# Mutating an antibody against an FCD domain-containing protein

The starting design is an antibody Fv that sits against a largely helical face of its target, an FCD domain-containing protein.

Target sequence: MNAQAMLGVIHAQELLMVSLIRAMPPDDRRKVADEFQQQVELAEAPHLSSGHDREVADAFRAHIRKLSILLASLS

Starting design: VH: QVQLVQSGGGLVKPGGSLRLSCAASGFTSSFYWWSWIRQAPGKGLEWVSDILGDGSRTEYADFVKGRLTISRDNVKNSMYLHMNSLRVEDTAVYYCARFLTTDFVWGQGTLVTVSA VL: EIVMTQSPGTLSLSPGETATLSCRASQMDIFALMAWYQQRRGQAPRLLIYGPSNRATDTPDRFRGSGSGTDFILTISRLEPEDFAVYYCQYIDDTLQTFGQGTKLEIK

Predicted complex (target, then binder):
């Protein structure tokens, strides 16, 4: 799968996430954002910080910012 | 709650250099983004730079032009702004901040004065 | 280039009145966030609202954010003496941030 095809998969998944969040009442959207915040903080657990491909880990952390903003904007 | 404690400001002459420091008082995830924001006397807030908590990605405002460099020291849980070739117009209070999703924290500010 | 435009520049009101502050983004989508800050004289900025309407921790209920698309409003009901300050709106996305020029809310 090339980079352009992968970008298409990411966009399709983002569309699904937006649809799910917008179907929720506002209070539930805020709960999802708070839960995401907690799960991101748990991702610092030792098994996530040990021995993974550096490039994959960097991309994961950078994409978390985009998702964090998306959740806050839809709340 | 995490607190951000700033240091390293002061008075310098044009062309001089300074390093500003911002230390977090408690645990902070490598997923947080850290920012420098400045405010010239009597003026508004101006974004300077961002760094991802593990130091792997940086962003700069266009006006920076390589004179100001952001960095992280994850062991010391600290962020720095390395300031070179300072100009009078760089005189400002410099704030550090960090954020993720719904969690925003600001430091107390550090004054930098560039004066002949 | 992203520009956040605030209006009015200065708003003069009395305690007990309602303030309405506007912020317009040159562009905005769901991949960007706006926020409102209060800055009292001599202090660091304080987050009031993130997203169009979510109050930050310790933001009094009299502060309400609203808006959609590119147009955002901060409403401050029943103005208290400590509310007379400068207010900034902020744009954030995954690559940059920018601030509006500020609205000074001053006592009439």
């Amino acid at each position: 799968m090339n980079a352009q095809a992968m970008l298409g998969v990411i966009h399709a998944q983002e569309l699904l996430m937006v649809s799910l969040i917008r179907a929720m009442p506002p209070d539930d959207r805020r709960k999802v954002a708070d839960e995401f915040q907690q799960q991101v903080e748990l991702a610092e657990a030792p098994h996530l910080s040990s021995g993974h491909d550096r490039e994959v880990a960097d991309a994961f952390r950078a994409h978390i910012r985009k998702l964090s903003i998306l959740l806050a904007s839809l709340s | 709650q995490v607190q951000l404690v700033q240091s390293g400001g002061g008075l310098v002459k044009p062309g001089g250099s300074l390093r500003l420091s911002c230390a977090a008082s408690g645990f902070t995830s490598s997923f947080y983004w850290w920012s420098w924001i400045r405010q010239a006397p009597g003026k508004g807030l101006e974004w300077v730079s961002d760094i991802l908590g593990d130091g792997s990605r940086t962003e700069y405002a266009d006006f920076v032009k390589g004179r100001l460099t952001i960095s992280r020291d994850n062991v010391k849980n600290s962020m720095y702004l390395h300031m070179n070739s300072l100009r009078v117009e760089d005189t400002a209070v410099y704030y550090c901040a960090r954020f993720l999703t719904t969690d925003f924290v600001w430091g107390q500010g550090t004054l930098v004065t560039v004066s002949a | 280039e992203i520009v956040m435009t605030q209006s009015p520049g200065t708003l003069s009101l009395s305690p007990g009145e309602t303030a309405t502050l506007s912020c317009r983004a040159s562009q905005m989508d769901i991949f960007a966030l706006m926020a409102w800050y209060q800055q009292r004289r001599g202090q660091a900025p304080r987050l009031l609202i993130y997203g169009p309407s979510n109050r930050a921790t310790d933001t009094p209920d009299r502060f309400r954010g609203s808006g959609s698309g590119t147009d955002f409003i901060l409403t401050i009901s029943r103005l208290e003496p400590e509310d007379f300050a400068v207010y900034y709106c902020q744009y954030i996305d995954d690559t940059l941030q920018t601030f509006g020029q500020g609205t000074k809310l001053e006592i009439k």

Every structure here is computed, and every effect on binding is a judgment from a model's assessment of the interface, not a measurement. Numbering runs sequentially along each chain, without an antibody numbering scheme.

Heavy-chain F31 rests on target V40, A43, E44, F60, R61 and I64, while heavy-chain D50 and D54 form salt bridges with target R65 and R61. Heavy-chain CDR-H3 reaches target A33, D34, Q37, V40 and S68, and light-chain CDR-L1 covers the stretch from target K66 to L74. Each variant is built on, and compared with, the best design so far, called the incumbent.

## 1. CDR-H3 and CDR-L1

What do heavy-chain T101Y/T102R and light-chain A32S do?

They are predicted to be tolerated, with no clear change, so the starting design stays. Heavy-chain R102 turns a hydrogen bond with target D34 into a salt bridge, but heavy-chain Y101, now against target S68 and A72, gives up threonine's hydrogen bonds. Light-chain S32 only grazes the target. Gains and losses may cancel.

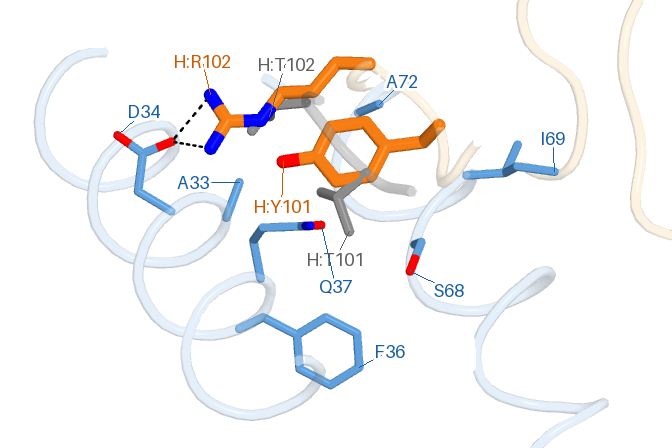
Heavy-chain T101Y/T102R near target D34, Q37, S68 and A72, with old side chains gray, new ones orange and target residues blue. In every panel, a dashed line is a polar contact in that particular model; the text goes by what most predictions agree on, which may be fewer bonds.

## 2. Neighbors in CDR-L1

How does light-chain F31W/A32S/L33Y fare?

It comes out ahead in the prediction and becomes the incumbent. Light-chain W31 keeps target K66 and L70 and also reaches E14. Light-chain Y33 extends from target A72 onto I69 and S73, and the backbone of light-chain S32 now hydrogen-bonds to target S73. The larger rings plausibly cover this partly nonpolar helix better, although no mutation is tested alone.

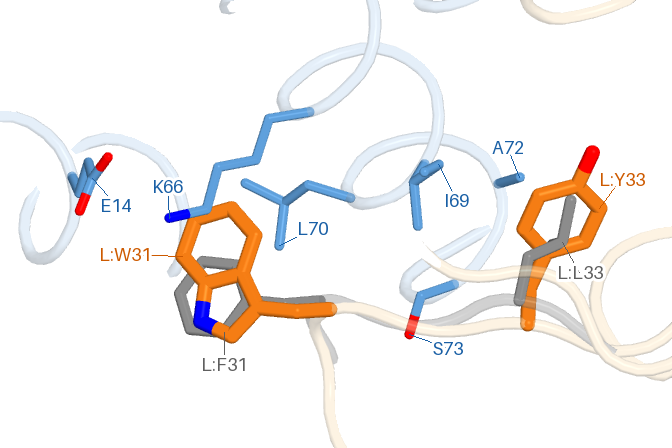
Light-chain F31W/L33Y beside target E14, K66, I69, L70, A72 and S73.

## 3. Across the light chain

What follows from light-chain I30W/Y50D/N54L/D93I?

Computed binding goes down sharply, and the variant is dropped. The model cannot place it reliably, so only the old contacts offer clues. Light-chain I30 lies on target L70, where tryptophan may fit poorly, and leucine cannot reproduce the side-chain hydrogen bond from light-chain N54 to target R30.

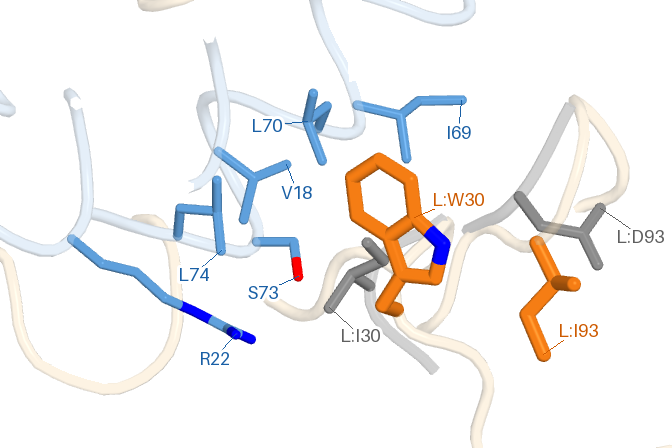
Light-chain I30W/D93I, laid onto the incumbent's pose, near target V18, I69, L70 and S73.

## 4. CDR-H1 and CDR-H2

Where does heavy-chain S30Q/Y32Q/W33E/D50E land?

It comes out behind in the prediction, with an uncertain pose, and the incumbent stays. The mutations remove the heavy-chain Y32 ring from target E41 and the heavy-chain W33 ring from target R65. Glutamates complement arginine's charge, but perhaps cannot replace aromatic packing.

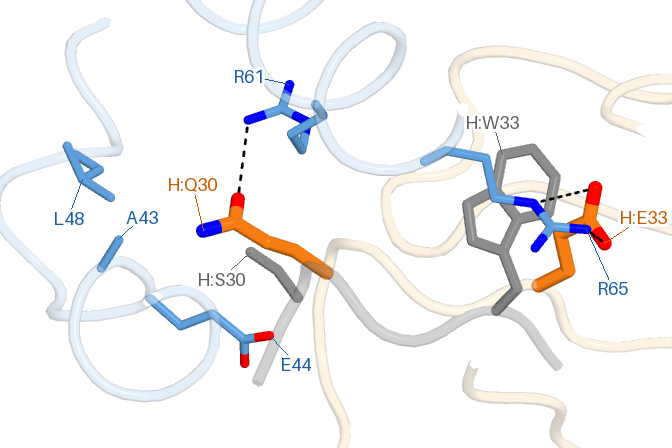
Heavy-chain S30Q/W33E near target E44, R61 and R65.

## 5. Small polar side chains

What happens with heavy-chain S30L/D50A and light-chain S32N?

The calculation strongly disfavors them, and none is kept. No dependable pose emerges. Alanine cannot maintain the heavy-chain D50 salt bridge to target R65, nor leucine the heavy-chain S30 side-chain hydrogen bonding near target E44 and R61, so lost polar pairing may contribute.

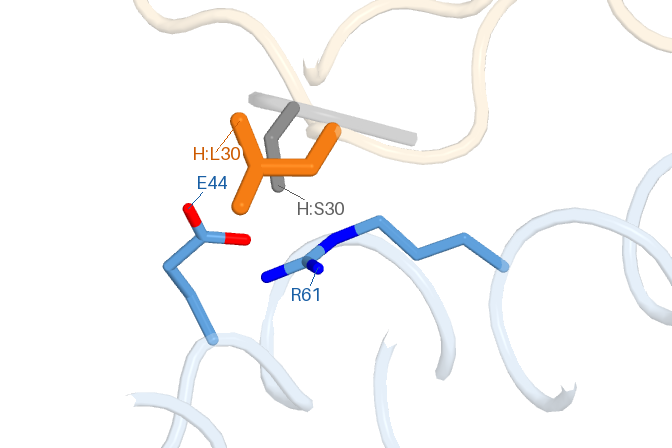
Heavy-chain S30L, superimposed on the incumbent's pose, beside target E44 and R61.

## 6. Exchanging large and small

How does the interface respond to heavy-chain S30A/T101W and light-chain W31S?

The set is predicted to be very damaging and is discarded without a trustworthy pose. Serine removes the light-chain ring covering target E14, K66 and L70, while both heavy-chain mutations remove hydrogen-bonding hydroxyls. Any of these could matter.

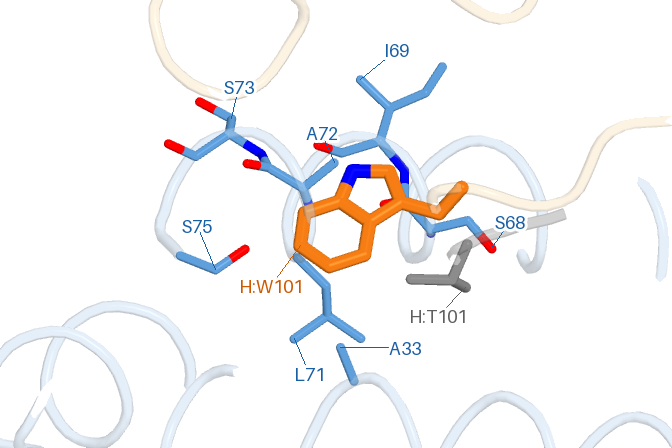
Heavy-chain T101W, placed on the incumbent's pose, near target A33, S68 and A72.

## 7. Acids and a tyrosine

What is the effect of heavy-chain S30E/W33D/T101Y with light-chain S32E?

They are predicted to weaken binding greatly, so the incumbent holds. The pose is unresolved. Aspartate strips the heavy-chain ring from target R65, and heavy-chain E30 could approach the like charge of target E44. Heavy-chain T101Y is a less likely culprit, being tolerated in variant 1.

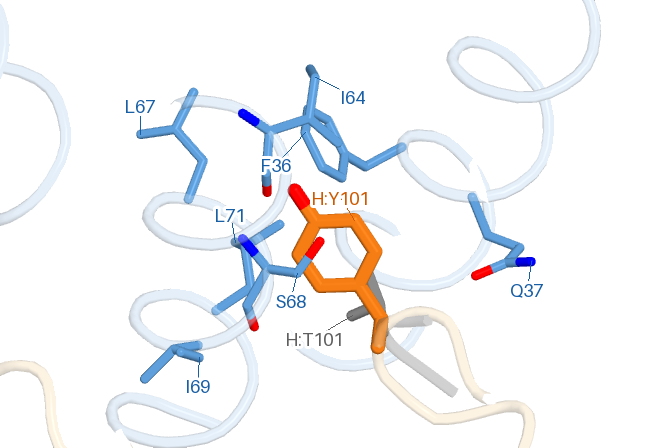
Heavy-chain T101Y, overlaid on the incumbent's pose, near target F36, Q37 and S68.

## 8. Nonpolar substitutions

How do heavy-chain T101V and light-chain W31F/Y33L compare?

Computed binding goes down, and they are set aside. Heavy-chain V101 packs against target A33, F36, Q37 and S68 but loses threonine's hydrogen bonds. Light-chain F31 keeps tryptophan's partners, whereas light-chain L33 retreats to target A72 alone, and the bond between light-chain S32 and target S73 disappears. Reduced CDR-L1 coverage is a plausible cost.

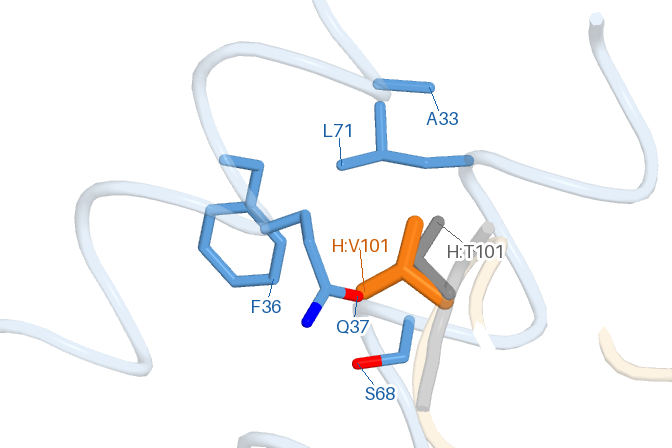
Heavy-chain T101V among target A33, F36, Q37 and S68.

## 9. Aromatic positions in both chains

What comes of heavy-chain F31Y/Y32H/T101N and light-chain Y33V?

The calculation disfavors this variant, which has no settled pose and is not retained. A hydroxyl may suit the largely nonpolar surroundings of heavy-chain F31 poorly. Histidine may miss the hydrogen bonds of heavy-chain Y32 to target Q37 and E41, and valine offers less surface than light-chain Y33.

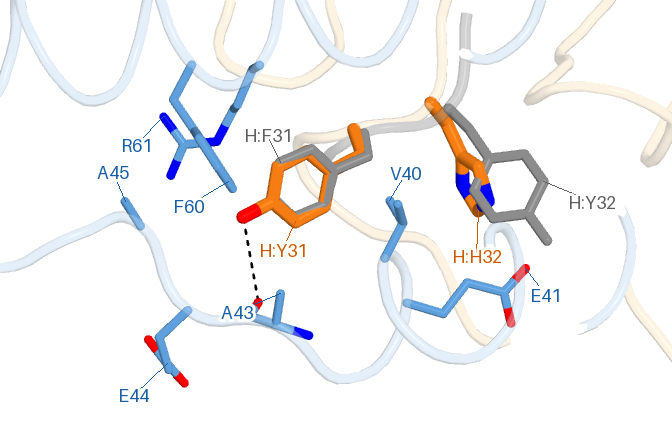
Heavy-chain F31Y/Y32H near target V40, E41, E44, F60 and R61.

## 10. Moving tryptophans

How do heavy-chain W33T/D54W and light-chain D94W perform?

They come out behind in the prediction, leaving the incumbent in place. Their placement is doubtful. Heavy-chain D54W removes a like charge near target D58, but also the salt bridge to target R61, and heavy-chain W33T takes the ring off target R65. Weaker engagement of these arginines could explain the result.

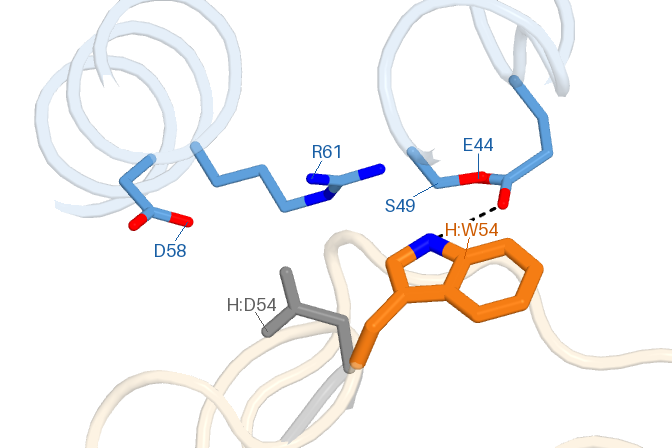
Heavy-chain D54W near target D58 and R61.

## 11. Threonine, arginine and leucine

What does heavy-chain S30T with light-chain Y33R/D94L produce?

Computed binding falls steeply, and the variant is rejected. Without a reliable pose the cause is open. Arginine puts a charge where light-chain Y33 covers uncharged target I69, A72 and S73, and light-chain D94L removes an acid near target R65 and K66.

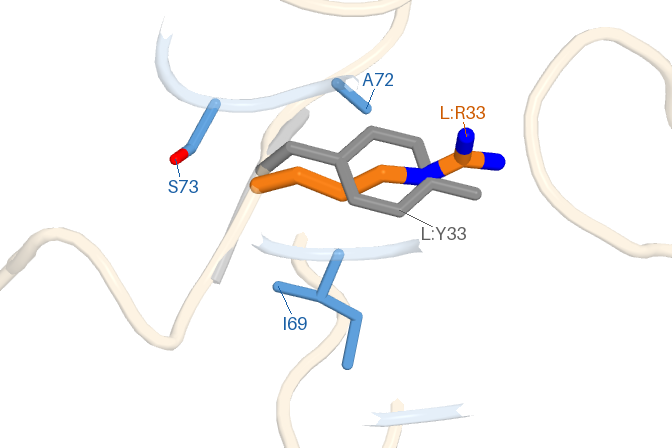
Light-chain Y33R beside target I69, A72 and S73.

## 12. Smaller rings and a leucine

What changes with heavy-chain W33F and light-chain W31Y/Y33L?

They are predicted to weaken binding and are not carried forward. Heavy-chain F33 still lies against target R65, and light-chain Y31 gains a hydrogen bond to target E14. However, light-chain L33 misses target I69, and light-chain S32 loses its bond to target S73, echoing variant 8.

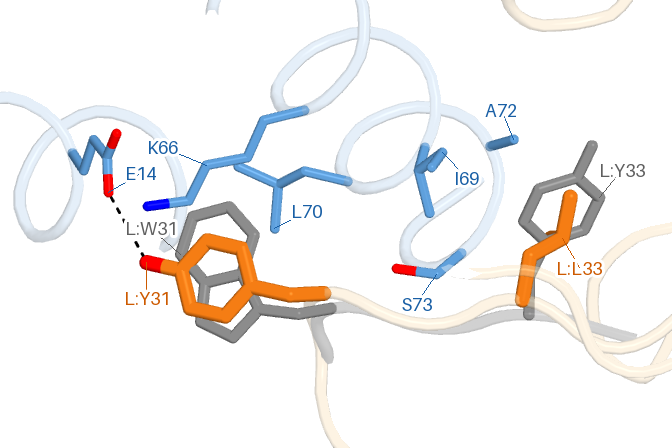
Light-chain W31Y/Y33L near target E14, K66, I69, A72 and S73.

## 13. CDR-H1, CDR-H2 and CDR-L2

Where do heavy-chain F31L/D50W and light-chain S53I/N54G leave the design?

Far behind in the prediction, with no credible pose, so the incumbent remains. Leucine may underfill the site of heavy-chain F31. The side chains pairing heavy-chain D50 with target R65 and light-chain N54 with target R30 also go.

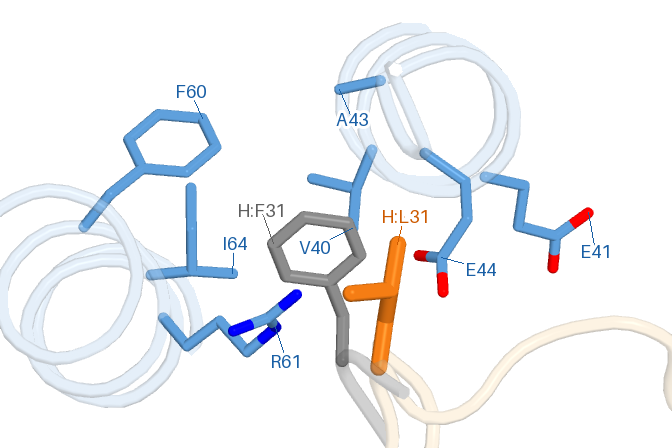
Heavy-chain F31L, laid onto the incumbent's pose, near target V40, F60 and I64.

## 14. CDR-H2 and CDR-H3

How does heavy-chain L52D/R57L/T101Y/T102R fare?

It is predicted to be advantageous and becomes the incumbent. Heavy-chain D52 converts packing on target R61 into a salt bridge, despite nearby target D58, which heavy-chain L57 now packs against. Heavy-chain Y101 spans target A33, D34, Q37 and A72 and hydrogen-bonds to D34, while heavy-chain R102 forms a salt bridge with that same aspartate. The CDR-H3 pair brings no clear gain in variant 1, so the benefit may come from CDR-H2 or from the changed context.

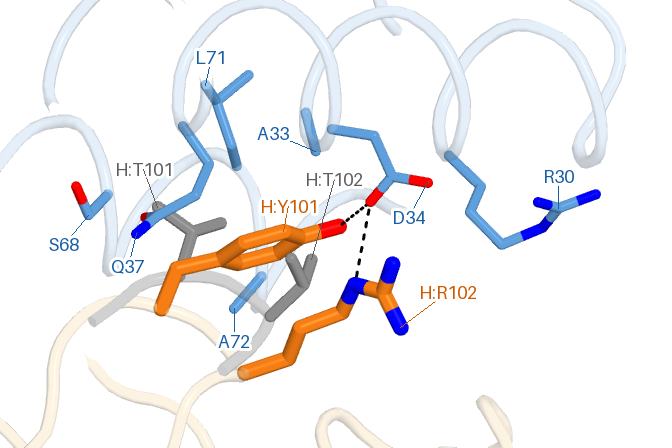
Heavy-chain T101Y/T102R near target A33, D34, Q37 and A72.

## 15. Mutations in both chains

What results from heavy-chain L57R/Y101V and light-chain W31Y/Y33L?

The calculation disfavors them, and the incumbent stands. Heavy-chain R57 leaves target D58, and heavy-chain V101 cannot hydrogen-bond to target D34. Light-chain Y31 bonds to target E14 but slips off L70. Light-chain L33 again misses target I69, and the light-chain S32 bond to target S73 again vanishes. The cost is probably shared.

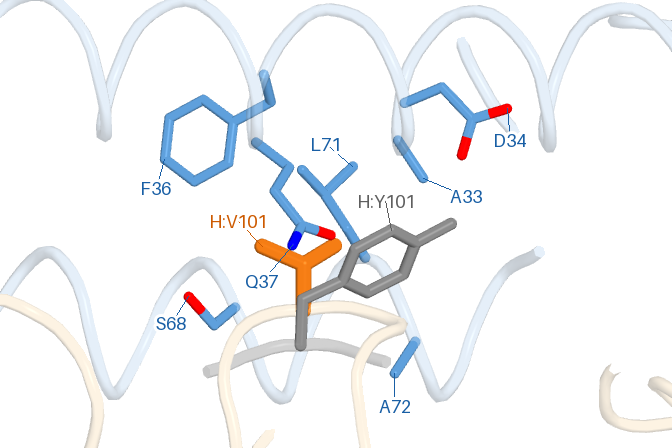
Heavy-chain Y101V near target A33, D34, F36 and Q37.

## 16. Histidines and a glutamate

What do heavy-chain Y32H/W33E/L100H do?

Computed binding goes down, so they are left out. Heavy-chain E33 makes a salt bridge to target R65, and heavy-chain H100 hydrogen-bonds to target Q37. Yet heavy-chain H32 drops tyrosine's contacts with target Q37 and E41, and heavy-chain D50 and D52 lose their salt bridges. The new acid may compete with an existing one.

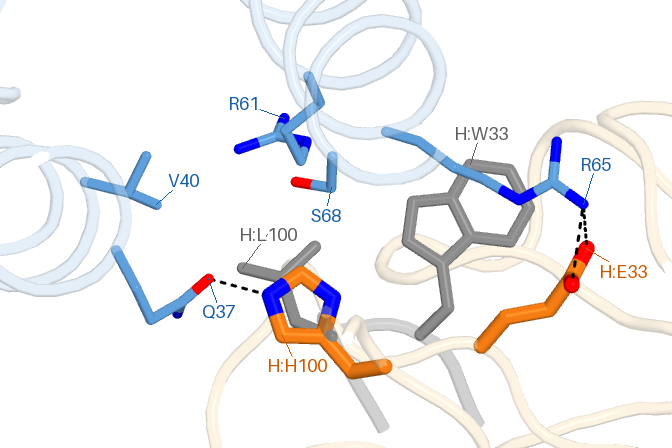
Heavy-chain L100H/W33E near target Q37, R61 and R65.

## 17. A tyrosine out, a tyrosine in

How do heavy-chain Y32A/S56V/L57V and light-chain I30Y turn out?

They are predicted to be highly damaging and are abandoned. Light-chain Y30 gains packing on target V18, R22 and L74 and a hydrogen bond to R22. But heavy-chain A32 and V57 lose steady contact, heavy-chain V56 forfeits a hydrogen bond to target R54, and heavy-chain D52 parts from target R61. These losses apparently outweigh the added coverage.

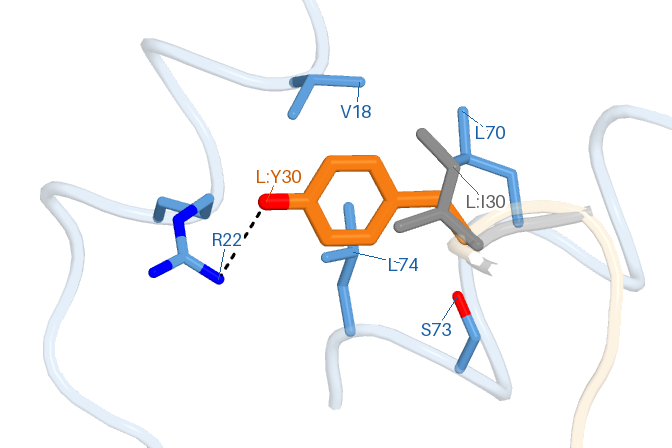
Light-chain I30Y near target V18, R22, L70 and L74.

## 18. Around the rim

What follows from heavy-chain S30D/W34Y and light-chain D29S/D93S?

The calculation favors this variant, which becomes the incumbent. Heavy-chain position 30 and light-chain position 29 only brush the target before and after, and heavy-chain position 34 makes no steady contact. Light-chain S93 loses a backbone hydrogen bond to target R65, while light-chain D94 gains one and light-chain N54 bonds to target R30. The contacts do not clearly explain the gain.

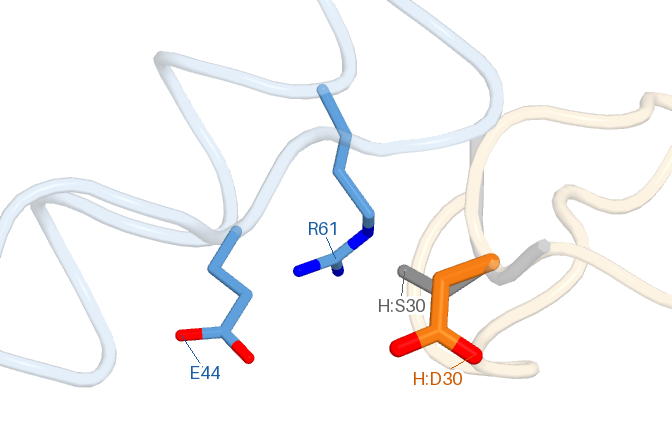
Heavy-chain S30D beside target E44 and R61.

## The resulting design

Variant 18 is the overall best, carrying heavy-chain S30D/W34Y/L52D/R57L/T101Y/T102R and light-chain D29S/F31W/A32S/L33Y/D93S. It comes out far ahead of the start in the prediction, although confidence in its modelled interface is only moderate.

Final design: VH: QVQLVQSGGGLVKPGGSLRLSCAASGFTSDFYWYSWIRQAPGKGLEWVSDIDGDGSLTEYADFVKGRLTISRDNVKNSMYLHMNSLRVEDTAVYYCARFLYRDFVWGQGTLVTVSA VL: EIVMTQSPGTLSLSPGETATLSCRASQMSIWSYMAWYQQRRGQAPRLLIYGPSNRATDTPDRFRGSGSGTDFILTISRLEPEDFAVYYCQYISDTLQTFGQGTKLEIK

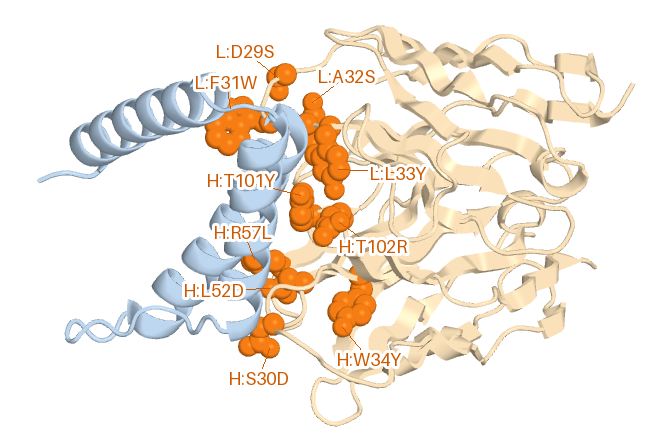
The final complex, with the target pale blue, the binder pale orange and side chains that differ from the start as orange spheres.

## What this target wants

Because mutations come in groups, these preferences are inferences. The predictions favor large aromatics at light-chain W31 and Y33, covering target K66 to S73, with small light-chain S32 between them. They favor keeping heavy-chain F31 against target V40, F60 and I64, heavy-chain Y32 at target E41, and heavy-chain W33 on target R65.

They also favor complementary charges: heavy-chain D50, D52 and D54 facing target R65 and R61, and heavy-chain R102, supported by Y101, facing target D34. Heavy-chain L57 and L100 add nonpolar packing, and light-chain N54 offers a polar partner to target R30.

The calculation disfavors variants that shrink the central aromatics or sacrifice the salt bridges to target R61 and R65, even when they gain contacts elsewhere.